Editing a nanobody against an ADF-H domain

The target was an ADF-H domain-containing protein from Saccharomycetales, possibly a single domain of it. The site combined a helical face, partly nonpolar and partly charged, with a neighbouring strand and an acidic patch.

Target sequence: MSNALYSFSEETLQKLRKFRFGSARSDDVQALIYQIDKTTYEIKLDESAESPITSIEELVEELPDNSPRYVVLSYPITLKDGRKSSPLVLVYWLPPTSTQSLRMLYAAALELIREKAGVSKLIEIDDEEDFEDIEEKVL

Starting nanobody (VHH) sequence: QVQLQESGGGLVQAGGSLRLSCAVSGILVSTRSMYWYRQAPGKQRELVAIISRKGILSYADSAKGRFTISRDNTKNTVYLQMDNLKPEDTAVYYCNAFDGDDFYWGQGTQVTVSS

A model of the two together, with the target as the first chain:
Amino acid sequence: MSNALYSFSEETLQKLRKFRFGSARSDDVQALIYQIDKTTYEIKLDESAESPITSIEELVEELPDNSPRYVVLSYPITLKDGRKSSPLVLVYWLPPTSTQSLRMLYAAALELIREKAGVSKLIEIDDEEDFEDIEEKVL
Amino acid sequence: QVQLQESGGGLVQAGGSLRLSCAVSGILVSTRSMYWYRQAPGKQRELVAIISRKGILSYADSAKGRFTISRDNTKNTVYLQMDNLKPEDTAVYYCNAFDGDDFYWGQGTQVTVSS
């Protein structure tokens, strides 16, 4: 698939930039959940998710059982040497019960959303238990 | 370093079959999703098939029922079995992987289907 098929509104791009800037200054987990509109191919915030997600437990509760999502996740950690870090990662939520068409739709846009969100690391997660070792994966 | 190398392309008559291989080094095919893309002359690259790290298979509509992605974890190799080939399948086929930090592409293998 070509990147020209997918789109982002200016509002979405502004929110991603604001999130990246604001999350670097936070001591809390922060996450935004994004989805692809199947009709327009627009990548946009999942409006069904409750306002701000500030824990992994909340994030897991908001993710659908049978559809992929992209999650922009800021995960503050204290390194072994005492330094603080807030890695910003893209979580690729891809549950096994997702339809074939959704799996193809989301896979084809993955590189684009990673670039637009400005994140360096991508973590594929396909069930809730994969979040249990998330701290190891963000580093 | 991560390397992906495709092979198995060639010239085949419509209705024929080919099996493509993607030999992978530097990462394990068992621990991540693996992808086949193709790019016809003058067209954009398109995703053809996925095998997820847990073995779930997904295909583009143009490939359903004709193509089968698989992997052999002991050989660290991914395959694309292509049956009932059509002239429209003529393209360079690429395998692709993501290691958490970077996307990796092979050099591609040419498939040409004559009418």

Every structure and outcome here was computed, and nothing was measured. Residues are numbered sequentially along each chain, not by an antibody scheme.

In the starting model, binder L47 and I50 rested on target M104, with L47 also covering A107 and A108. CDR1 met target E124, CDR2 stretched from Q100 to the aspartates D126, D127 and D130, and CDR3 lay across E111, R114, K121 and L122. Each variant was made from the best design so far, called the parent.

Variant 1, S33K in CDR1, ranked far lower than the parent. The serine had hydrogen-bonded to target E124. Although lysine could in principle pair with that glutamate, the binder could no longer be placed reliably, perhaps because the long side chain lacked room.

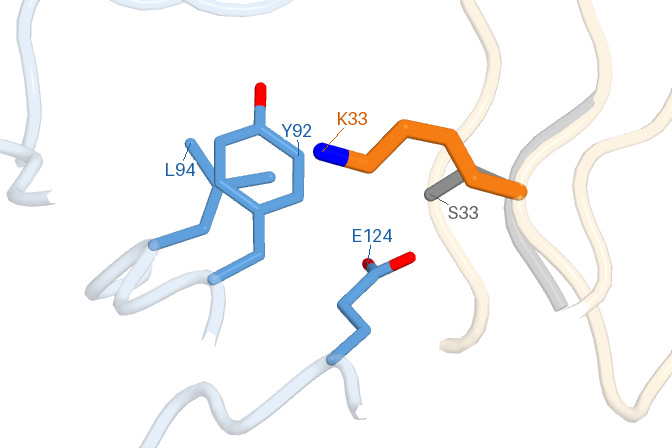
S33K laid onto the parent's pose near target Y92, L94 and E124, with the old side chain gray, the new one orange and target residues blue. Each close-up shows one of several predicted models, with close polar atoms joined by dashes; a bond that most other predictions lack is treated as absent in the text.

Variant 2 carried S58Y in CDR2, and the modelled interface deteriorated sharply. Serine had touched target Q100 and M104 and hydrogen-bonded to R103. Tyrosine lay against Q100 and R103 without that bond or the M104 contact, and binder I56 also came away from R103. The ring probably crowded this end of the helix.

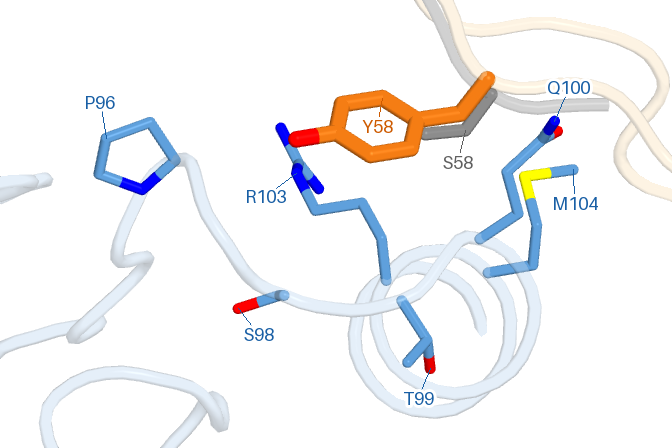
S58Y beside target Q100, R103 and M104.

With F103Y in CDR3, variant 3 ranked lower. The ring stayed against target E111 and now reached R114 too, so the contacts did not explain why an added hydroxyl was unfavourable.

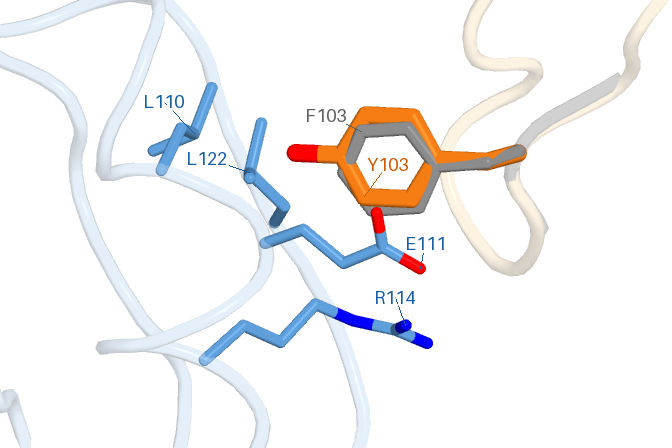
F103Y among target L110, E111, R114 and L122.

Variant 4 introduced S33N and ranked far lower. Asparagine preserved the hydrogen bond to target E124 and also pressed against that residue. No lost contact accounted for the drop, but together with S33K it suggested little tolerance for anything larger than serine.

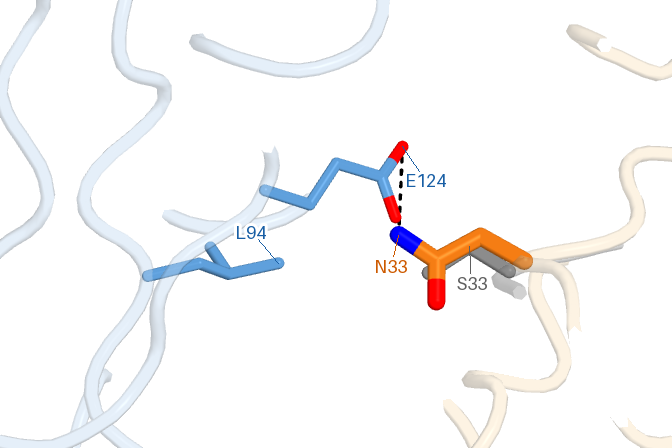
S33N next to target L94 and E124.

Variant 5, I56L in CDR2, ranked about level with the parent and was not kept. Both isomers lay against target P96 and R103, which apparently accepted either branching pattern.

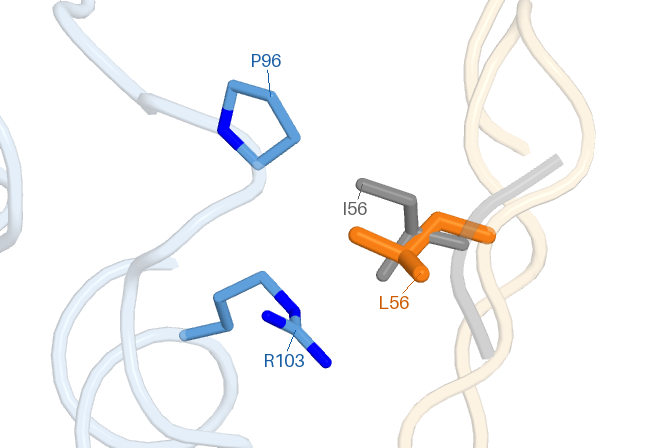
I56L with target P96 and R103.

In variant 6, R53V in CDR2 made the modelled interface deteriorate severely. Arginine had formed salt bridges with target D126 and D130, and with valine no dependable binding arrangement emerged. A short, neutral side chain offers neither the reach nor the charge for those carboxylates, which likely explained the loss.

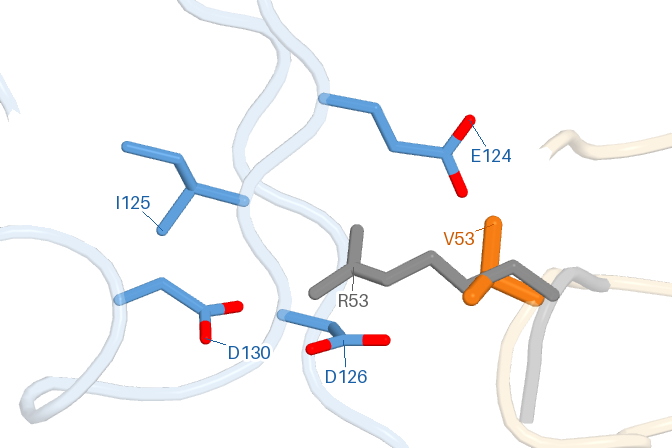
R53V laid onto the parent's pose near target E124, D126 and D130.

Y59H, the CDR2 edit in variant 7, left the ranking essentially unchanged and was not carried forward. This position hydrogen-bonded to target Q100 through its backbone both before and after, which may be why the ring's identity mattered little. Binder Y35 picked up a contact with target A107 without evident benefit.

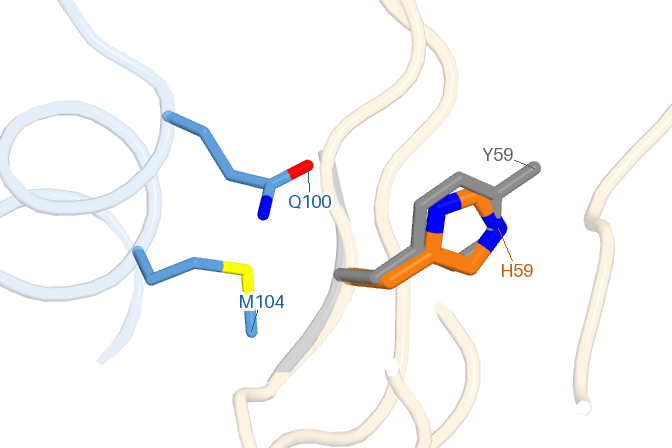
Y59H near target Q100 and M104.

Variant 8 carried R53I and ranked far lower. The salt bridges to target D126 and D130 disappeared, and isoleucine only grazed E111, in a different part of the site. Binder L47 also left target A107 and A108. This suggested that the whole nanobody had shifted once its charged anchor was gone.

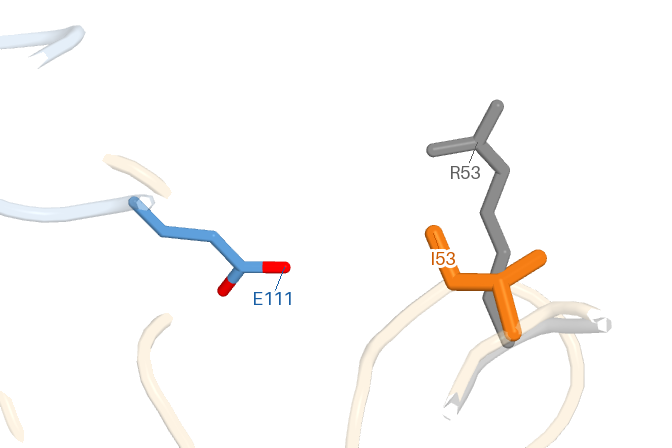
R53I near target E111, with the parent laid onto the variant's pose.

Variant 9 combined S33N, S58E and F98D, one in each CDR, and ranked far lower. The binder had no trustworthy placement. In the parent, these positions had respectively bonded to target E124, bonded to R103, and leaned on R114 and L122. S33N had been very costly alone, so the effect of the new acidic residues could not be judged.

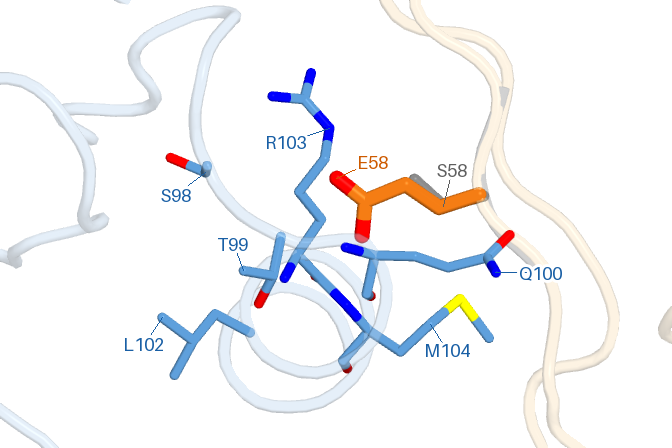
S58E laid onto the parent's pose near target Q100, R103 and M104.

With S58R in variant 10, the modelled interface deteriorated greatly, and the binder's position became uncertain. Arginine would bring bulk and positive charge next to target R103, the serine's hydrogen-bond partner. Since neutral tyrosine had also fared badly, size was the simpler common explanation.

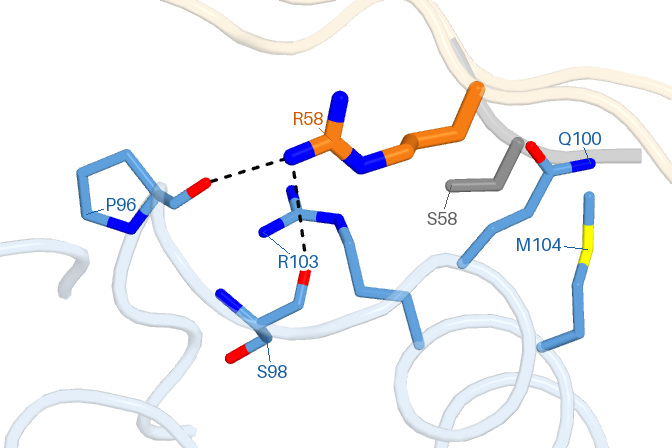
S58R with target P96, Q100, R103 and M104.

Variant 11 brought together S33G, R53N and F98V, and ranked far lower. No convincing complex was predicted. The edits removed the hydroxyl facing target E124, the charge facing D126 and D130, and the ring against R114 and L122. Earlier variants made the loss of binder R53 a plausible contributor, but the effects were not separable.

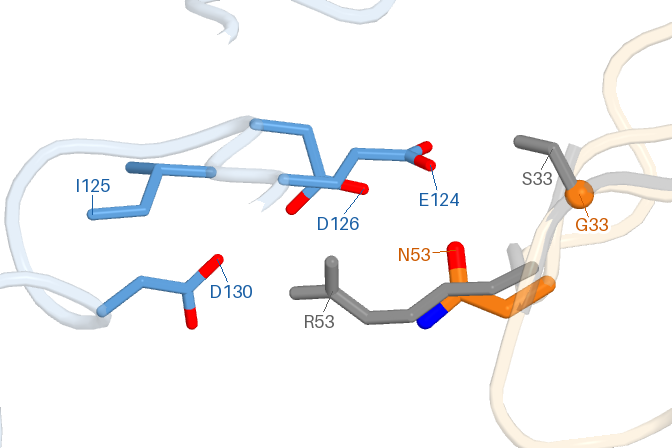
R53N and S33G laid onto the parent's pose near target E124, D126 and D130.

Variant 12, D102A in CDR3, ranked higher and replaced the starting design as parent. Aspartate and alanine alike only brushed target R114. The gains appeared nearby, where binder F98 reached target L110 and binder F103 reached target L122. Removing a charge from a run of aspartates may have let the loop settle closer to these leucines.

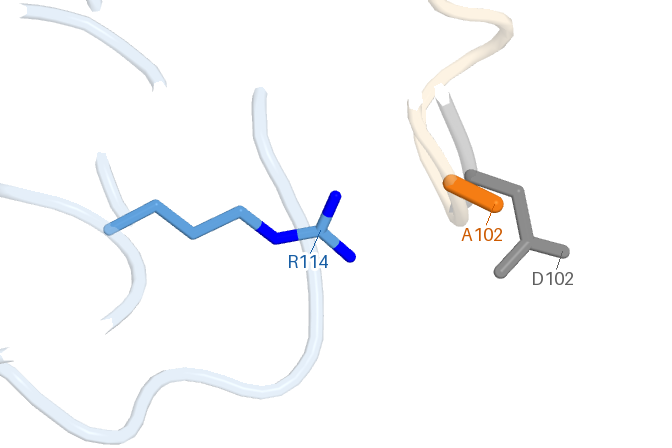
D102A beside target R114.

Variant 13 added F98H in CDR3, and the modelled interface improved, making it the parent. Histidine retained the phenylalanine's contacts with target L110 and L122. The backbone of binder G100 gained a hydrogen bond to target R114, while framework Q44 stopped resting on target S2. A smaller, more polar ring may have suited a spot where leucines border charged residues.

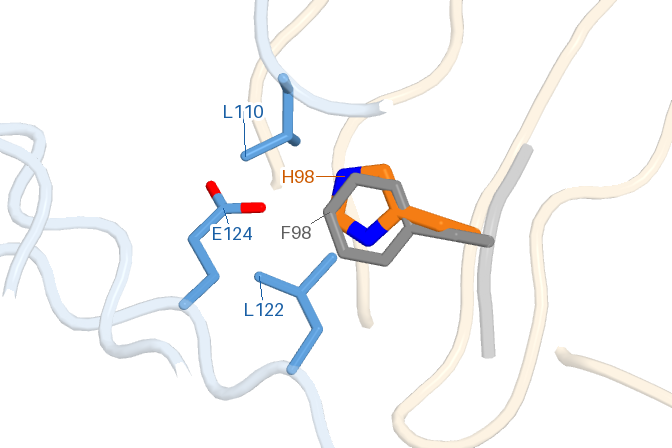
F98H with target L110, L122 and E124.

Variant 14 combined K54R in CDR2 with G100P and F103I in CDR3; it ranked higher and became the parent. In the preceding model, lysine had engaged only target D126. Arginine held that salt bridge, formed another with D127 and lay against P96, as its broad guanidinium group might allow. Proline kept glycine's backbone hydrogen bonds to target R114 and L122, possibly while stiffening the loop. Isoleucine stayed on target E111 and R114 but gave up the phenylalanine's contacts with L110 and L122.

Elsewhere, binder H98 gained contact with target E111 and a hydrogen bond to R114, binder I50 reached target A107, and binder D101 lost its backbone bond to R114. No single edit could be credited with the improvement.

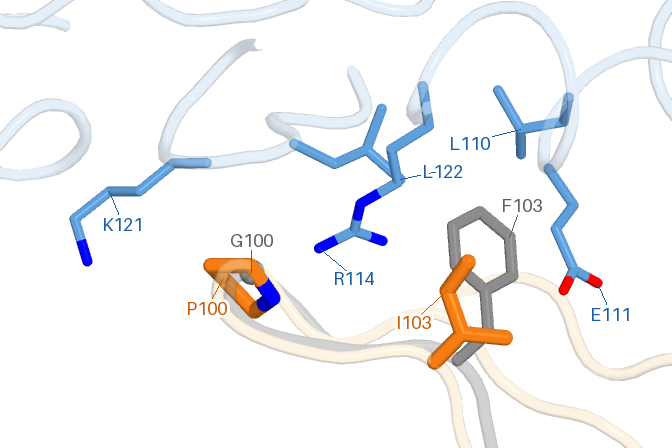
G100P and F103I among target L110, E111, R114, K121 and L122.

Variant 15 carried S58G in CDR2 with D99Y and D101N in CDR3, and the modelled interface deteriorated. Glycine scarcely reached target Q100 and M104, where serine had fitted closely. Tyrosine preserved the backbone hydrogen bond from position 99 to target R114, whereas neutral asparagine lost the salt bridge to target K121. Either loss could have mattered, and an effect of the tyrosine could not be excluded.

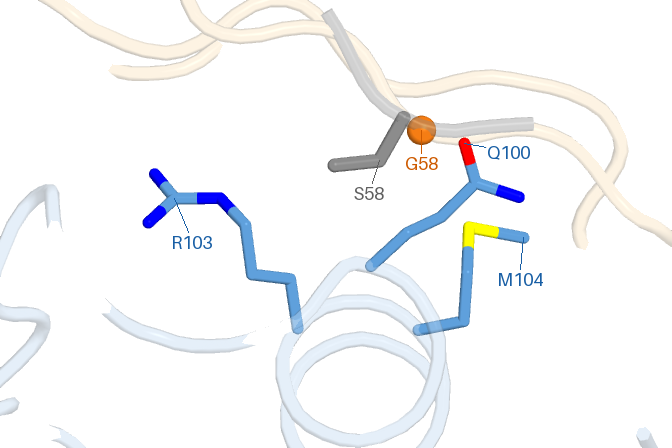
S58G near target Q100, R103 and M104.

Variant 16, L57H in CDR2, ranked about the same, and the parent was retained. Both side chains made only glancing contact with target Q100, consistent with a position at the margin of the interface.

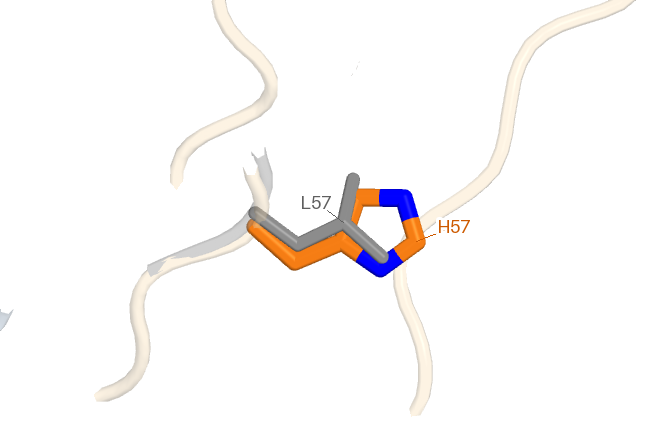
L57H, with no target residue close enough to be drawn.

The best design overall was variant 14, carrying K54R, F98H, G100P, D102A and F103I. It ranked far higher than the start, and its interface was predicted with confidence.

Final sequence: QVQLQESGGGLVQAGGSLRLSCAVSGILVSTRSMYWYRQAPGKQRELVAIISRRGILSYADSAKGRFTISRDNTKNTVYLQMDNLKPEDTAVYYCNAHDPDAIYWGQGTQVTVSS

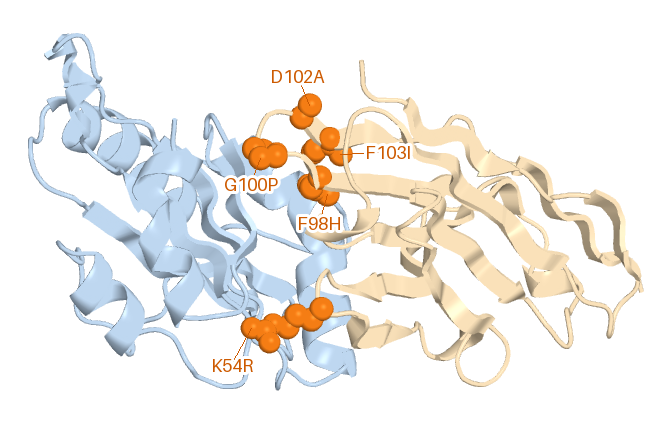
The final complex, with the target pale blue, the binder pale orange and side chains that differ from the start as orange spheres.

Against this target, the predictions favoured long, positive side chains facing the acidic patch: binder R53 at target D126 and D130, and binder R54 at D126 and D127. They favoured small serines at binder position 33, bonded to target E124, and at position 58, close against target Q100 and M104. Aliphatic binder residues L47 and I50 covered the nonpolar face around target M104 and A107, while either isoleucine or leucine served at position 56.

In CDR3, the preferred arrangement had histidine at 98 against target L110, E111 and L122, alanine in place of aspartate at 102, and D101 paired with target K121. Binder P100 supplied backbone hydrogen bonds to target R114 and L122, and binder I103 rested on target E111 and R114, although these two residues and R54 were supported only as a group. Binder positions 57 and 59 tolerated histidine without gain. The models argued against enlarging the serines at 33 or 58, replacing R53 with a hydrophobic residue, or putting tyrosine at 103, and less directly against neutralising D101.